# Fitting an antibody to a ParE-like toxin

A helical glutamate, flanked by an arginine and a glycine, marked the site addressed here on a ParE-like toxin domain-containing protein from Cedecea sp. NFIX57. The binder was an antibody Fv. All structures and outcomes came from computation, and none was measured experimentally.

Target: MPRTNVVEAVPGLTLASPAPPACLSKANRQVMAFREGAHNYCQLKDRRQKGVLKINVGPFWRLFSRNNGESWVLMTHERYDTERKKKR

Starting antibody: VH: EVQLVQSGAEVKKPGESLKISCQAFGYSSTDLAIEWIRQMPGQGLEWIGLIYVGTSETNYNENFKGQATLSADKSSSTAYLQWSSLKASDTAMYFCARVRFLGGPGRILDYWGQGTMVTVSS VL: DVVMTQTPLSLPVTPGEPASISCTSGQSLLNSFGITLLHWYLQKPGQSPKLLIYKASNRFSGVPDRFSGSGSGTDFTLKISRVEAEDVGVYFCSQQLRSTITFGQGTKLEIK

Numbering runs sequentially along each chain. H: and L: mark the antibody's heavy and light chains, and unprefixed residues belong to the target. Each step was compared with the parent, the best design up to that point.

Initially, CDR-H2 lay against Arg29, Met32 and Glu36, while CDR-H3 met Phe34, Arg35 and Asn68. CDR-L1 reached Tyr41, Leu53 and Asn68, and CDR-L3 also contacted Glu36.

## Step 1: H:F101E

H:F101E, in CDR-H3, made the antibody far less likely to bind, by the model. The phenylalanine had packed against Arg35, but the variant could not be placed reliably. Although glutamate complements arginine's charge, it may have been a poor substitute for the ring in this setting.

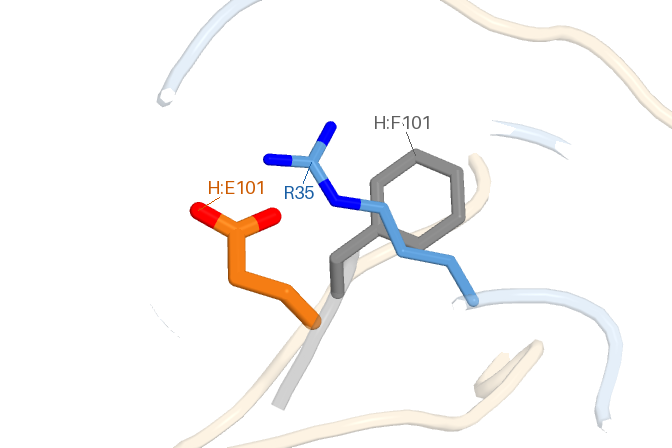
H:F101E near Arg35, overlaid on the parent's pose, with the old side chain gray, the new one orange and the target blue. These views use one predicted model apiece and draw its polar contacts as dashes; the text goes by what most predictions agree on, which may be fewer bonds.

## Step 2: H:D31N, L:S32V and L:L97N

Together, H:D31N, L:S32V and L:L97N left the modelled likelihood of binding about the same. In CDR-H1, asparagine lay against Pro11 as aspartate had. In CDR-L1, valine lacked the hydroxyl for serine's hydrogen bond to Tyr41, while L:Asn97 in CDR-L3 gave up faint contact with Glu36 and Gly37. H:Leu50 also left Glu36. These losses appeared tolerable, but the parent stayed.

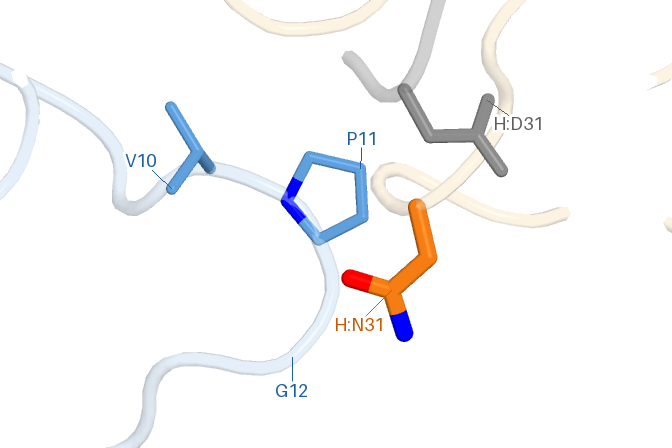
H:D31N beside Val10, Pro11 and Gly12.

## Step 3: L:L97Y

With L:L97Y, the model judged binding less likely. Leucine had only grazed Glu36 and Gly37, yet tyrosine left the pose uncertain. Since asparagine had been tolerated, the ring was perhaps too bulky for this part of CDR-L3.

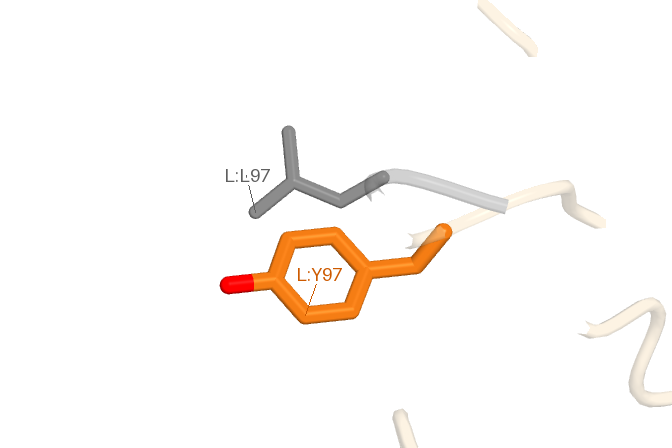
L:L97Y, with no target residue near enough to draw.

## Step 4: L:S99H

L:S99H, also in CDR-L3, made no appreciable difference to predicted binding and was dropped. Serine's hydrogen bond to Glu36 gave way to one between the two backbones, which requires no particular side-chain group.

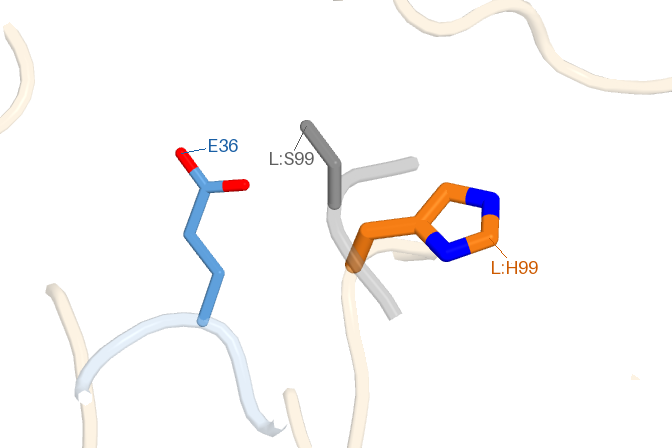
L:S99H beside Glu36.

## Step 5: H:T55Y

After H:T55Y in CDR-H2, binding was about as likely as before, by the model. Threonine had merely brushed Glu8. The larger tyrosine covered Glu8, Val10, Pro11 and Met32 and hydrogen-bonded to the Ala9 backbone. Added contact did not ensure a better design, and the parent stood.

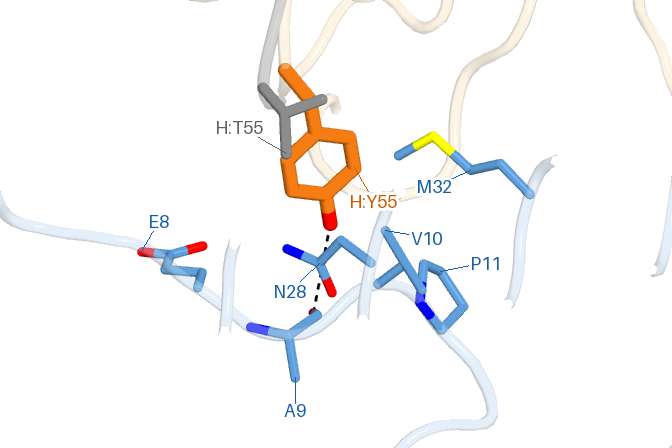
H:T55Y among Glu8, Ala9, Val10, Pro11, Asn28 and Met32.

## Step 6: H:G103N and H:G106E

The CDR-H3 pair H:G103N and H:G106E left the prediction essentially unchanged and was set aside. H:Asn103 remained marginal near Glu70, and H:Glu106 lost glycine's backbone hydrogen bond to Arg35. Contacts from H:Asp31, H:Leu50 and L:Ser99 also lapsed. Possibly in compensation, H:Tyr52 hydrogen-bonded to Arg35 and H:Lys74 met Glu8.

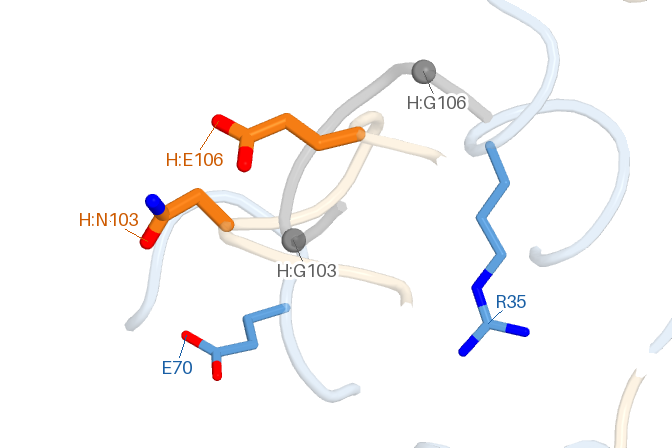
H:G103N and H:G106E with Arg35 and Glu70.

## Step 7: H:Y52I

Binding became far less likely in the model with H:Y52I. This CDR-H2 tyrosine had rested on Met32, and its replacement yielded no dependable pose. Isoleucine is hydrophobic but lacks both the ring and the hydroxyl, either of which might have mattered.

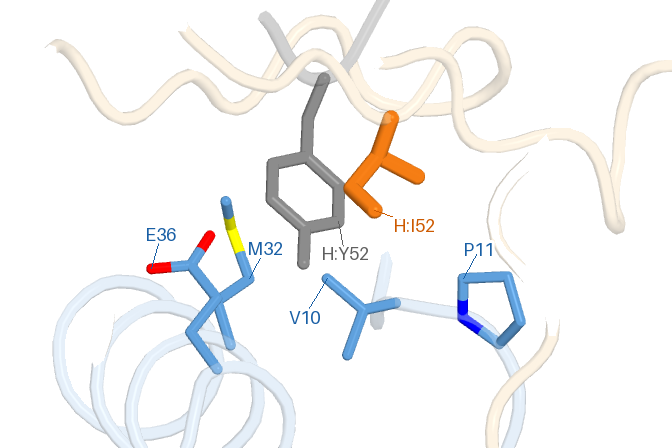
H:Y52I with Val10, Pro11, Met32 and Glu36.

## Step 8: L:S99K

L:S99K made the antibody more likely to bind, by the model, and was carried forward. Unlike serine, lysine only skimmed Glu36. H:Pro105 gained packing on Gly37, while the salt bridge from H:Glu57 to Arg29 disappeared, along with packing by H:Asp31 and H:Leu50. A positive charge near Glu36 may have helped, but the contacts did not explain the gain.

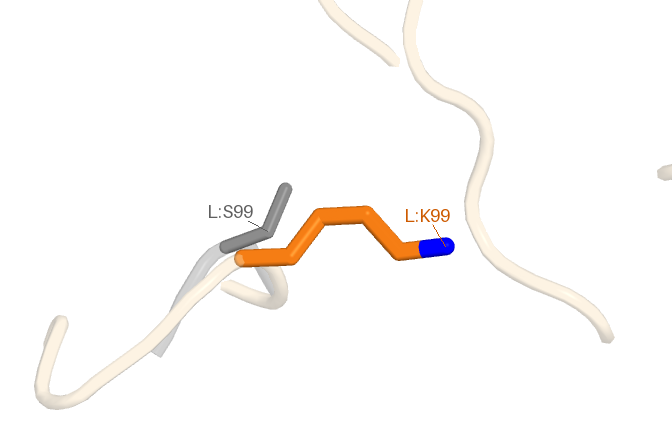
L:S99K, with the previous binder overlaid on the new pose and no target residue within drawing range.

## Step 9: H:L50Y, H:E57D and H:N59S

The CDR-H2 mutations H:L50Y, H:E57D and H:N59S made predicted binding far more likely, and all passed into the new parent. Leucine had by then lost steady contact, whereas H:Tyr50 packed against Met32 and Glu36 and hydrogen-bonded to the latter. The shorter H:Asp57 and H:Ser59 preserved the Met32 packing and Glu36 hydrogen bond, respectively.

Backbone hydrogen bonds formed from L:Lys99 to Glu36 and H:Gly103 to Glu70, while H:Gly104 released Asn68 and H:Pro105 left Gly37. Tyrosine's ring and hydroxyl plausibly suited neighboring nonpolar and acidic residues, but no mutation's share was isolated.

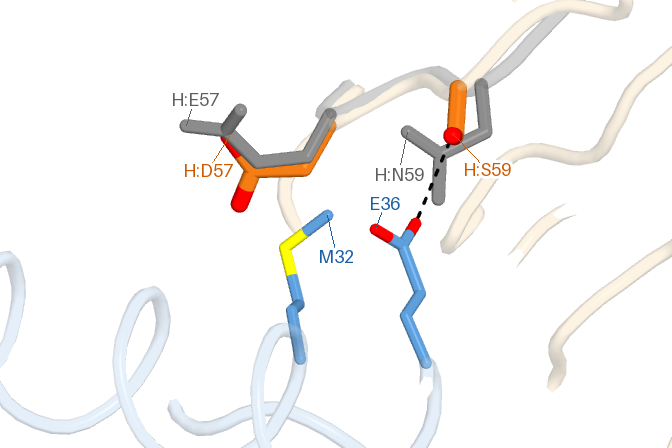
H:E57D and H:N59S beside Met32 and Glu36.

## Step 10: H:Y52F

H:Y52F left the antibody far less likely to bind, according to the model. Phenylalanine retained tyrosine's packing on Val10, Pro11 and Met32 but could not reproduce the hydrogen bond this parent made to Arg35. H:Gly103 also lost its bond to Glu70. Isoleucine had lacked the hydroxyl too, suggesting that hydrophobic packing alone was insufficient here.

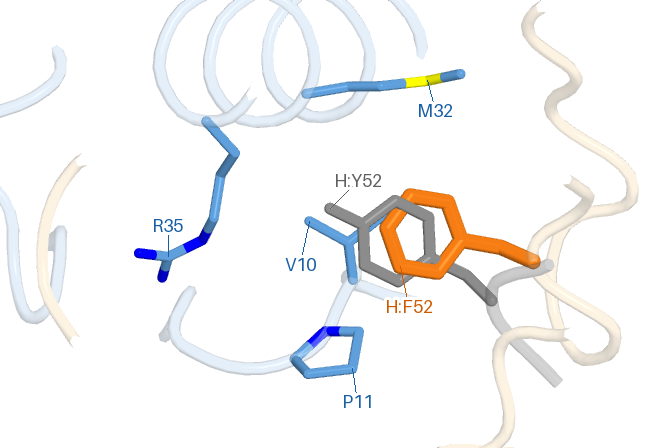
H:Y52F with Val10, Pro11, Met32 and Arg35.

## Step 11: H:D31E, H:F101D and H:G106A

The modelled chance of binding hardly moved with H:D31E, H:F101D and H:G106A, so the parent remained. H:Glu31 stayed at the fringe of Pro11, and neither H:Asp101 nor H:Ala106 held Arg35. CDR-H3 also lost contacts with Phe34 and Glu70, while Arg29 gained a salt bridge from H:Asp57 and a hydrogen bond from the H:Thr58 backbone. In contrast to step 1, an acid at H:101 was tolerated, perhaps because the remodelled CDR-H2 now bore more of the load.

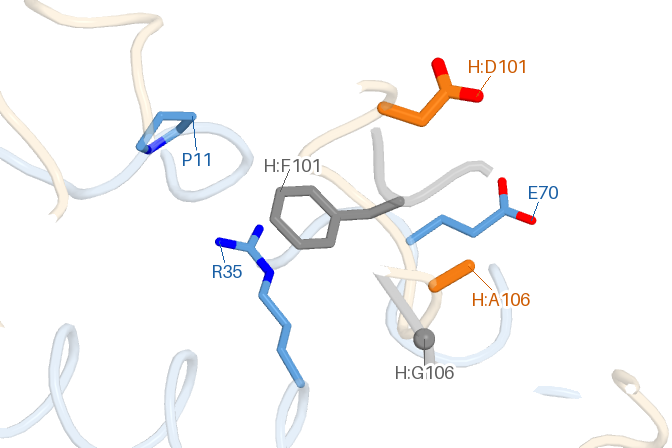
H:F101D and H:G106A with Pro11, Arg35 and Glu70.

## Step 12: H:T30S, H:T55S and H:L102S

Combining H:T30S, H:T55S and H:L102S, one in each heavy-chain CDR, neither raised nor lowered the predicted likelihood of binding. H:Ser30 settled against Val7, the smaller H:Ser55 loosened threonine's packing on Glu8 and Val10, and H:Ser102 grazed Glu70 as leucine had. The H:Thr58 bond to Arg29 appeared and the H:Gly103 bond to Glu70 vanished. These exchanges seemed to balance, and none was kept.

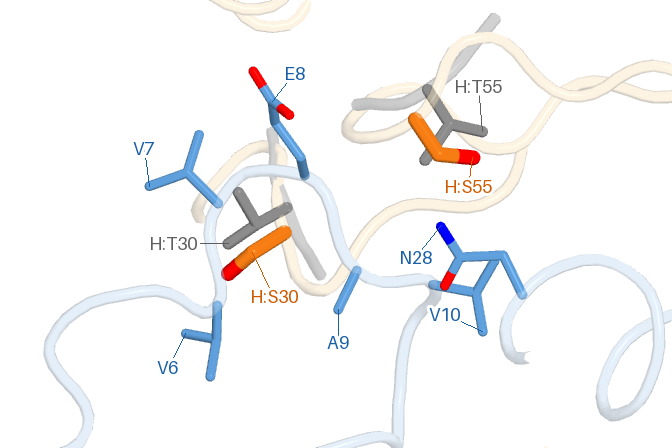
H:T30S and H:T55S near the Val6 to Val10 segment and Asn28.

## Step 13: H:L32Y and L:Q96S

The model found binding more likely with H:L32Y and L:Q96S, which both joined the parent. In CDR-H1, tyrosine touched Pro11 as lightly as leucine had. In CDR-L3, the shorter serine gave up glutamine's hydrogen bond to the Arg35 backbone. Meanwhile, H:Gly106 regained its backbone bond to Arg35, and H:Gly103 released Glu70. An indirect reseating of CDR-H3 was a possible cause, though neither mutation could be credited alone.

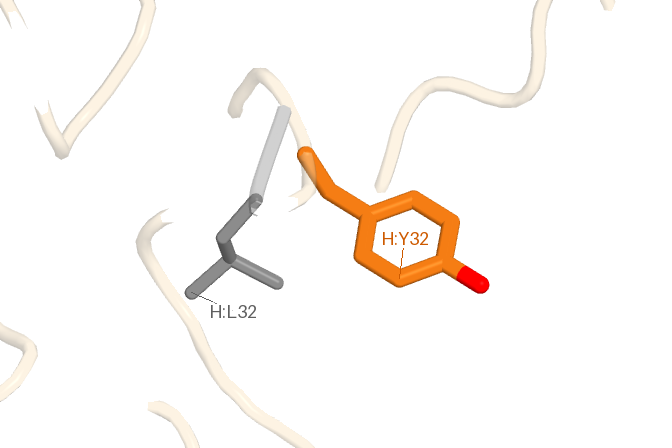
H:L32Y, with no target residue close enough to appear.

## Step 14: H:G103F

H:G103F had little effect on predicted binding and was not adopted. Glycine had skirted Asn67, Asn68 and Glu70, and phenylalanine only brushed Glu70. This polar loop apparently offered little to a hydrophobic ring.

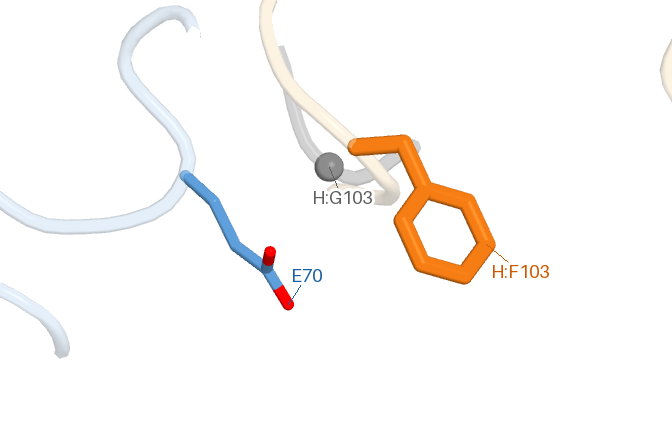
H:G103F near Glu70.

## Step 15: H:T30V and H:T55S

With H:T30V and H:T55S, the antibody was no more or less likely to bind, by the model, and the parent was retained. H:Val30, similar in shape to threonine, still grazed Pro11. H:Ser55 kept the packing on Glu8 but not Val10, and H:Asp57 gained a hydrogen bond to Asn28. Both mutated positions again appeared permissive.

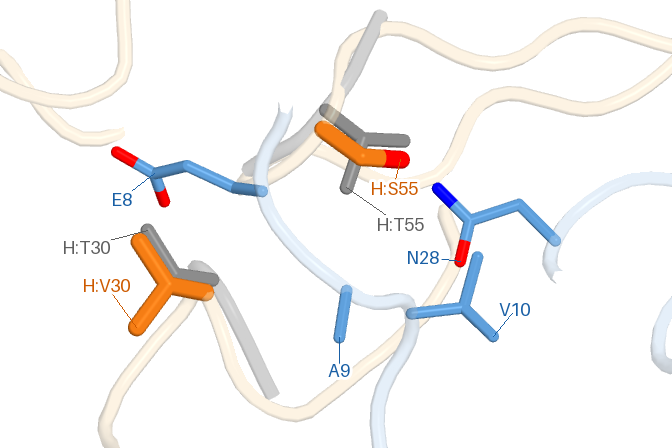
H:T30V and H:T55S with Glu8, Ala9, Val10 and Asn28.

## The resulting antibody

The best design came from step 13 and carried H:L32Y, H:L50Y, H:E57D, H:N59S, L:Q96S and L:S99K. Its interface was confidently modelled, and it was predicted to be far more likely to bind than the starting antibody.

Final antibody: VH: EVQLVQSGAEVKKPGESLKISCQAFGYSSTDYAIEWIRQMPGQGLEWIGYIYVGTSDTSYNENFKGQATLSADKSSSTAYLQWSSLKASDTAMYFCARVRFLGGPGRILDYWGQGTMVTVSS VL: DVVMTQTPLSLPVTPGEPASISCTSGQSLLNSFGITLLHWYLQKPGQSPKLLIYKASNRFSGVPDRFSGSGSGTDFTLKISRVEAEDVGVYFCSQSLRKTITFGQGTKLEIK

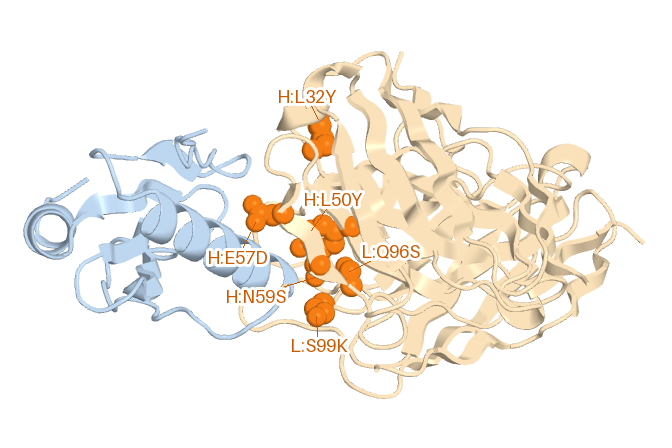
The final complex, with the target pale blue, the antibody pale orange and the mutated side chains as orange spheres.

## What the target wanted

The predictions favored an interface centered on Met32, Arg35 and Glu36. H:Tyr52 had the clearest role, covering Val10, Pro11 and Met32 while hydrogen-bonding to Arg35. Glu36 suited hydroxyl donors at H:50 and H:59, with lysine alongside at L:99. H:Asp57 lay on Met32, H:Phe101 on Arg35, and H:Gly106 supplied a backbone bond. The largely nonpolar patch of Phe34, Tyr41 and Leu53 was met by L:Phe33, aided at Phe34 by H:Pro105, though neither was varied.

The model disfavored removing the H:Tyr52 hydroxyl, placing tyrosine at L:97 and, in the starting antibody, substituting glutamate at H:101. Larger rings at H:55 or H:103 brought no predicted benefit.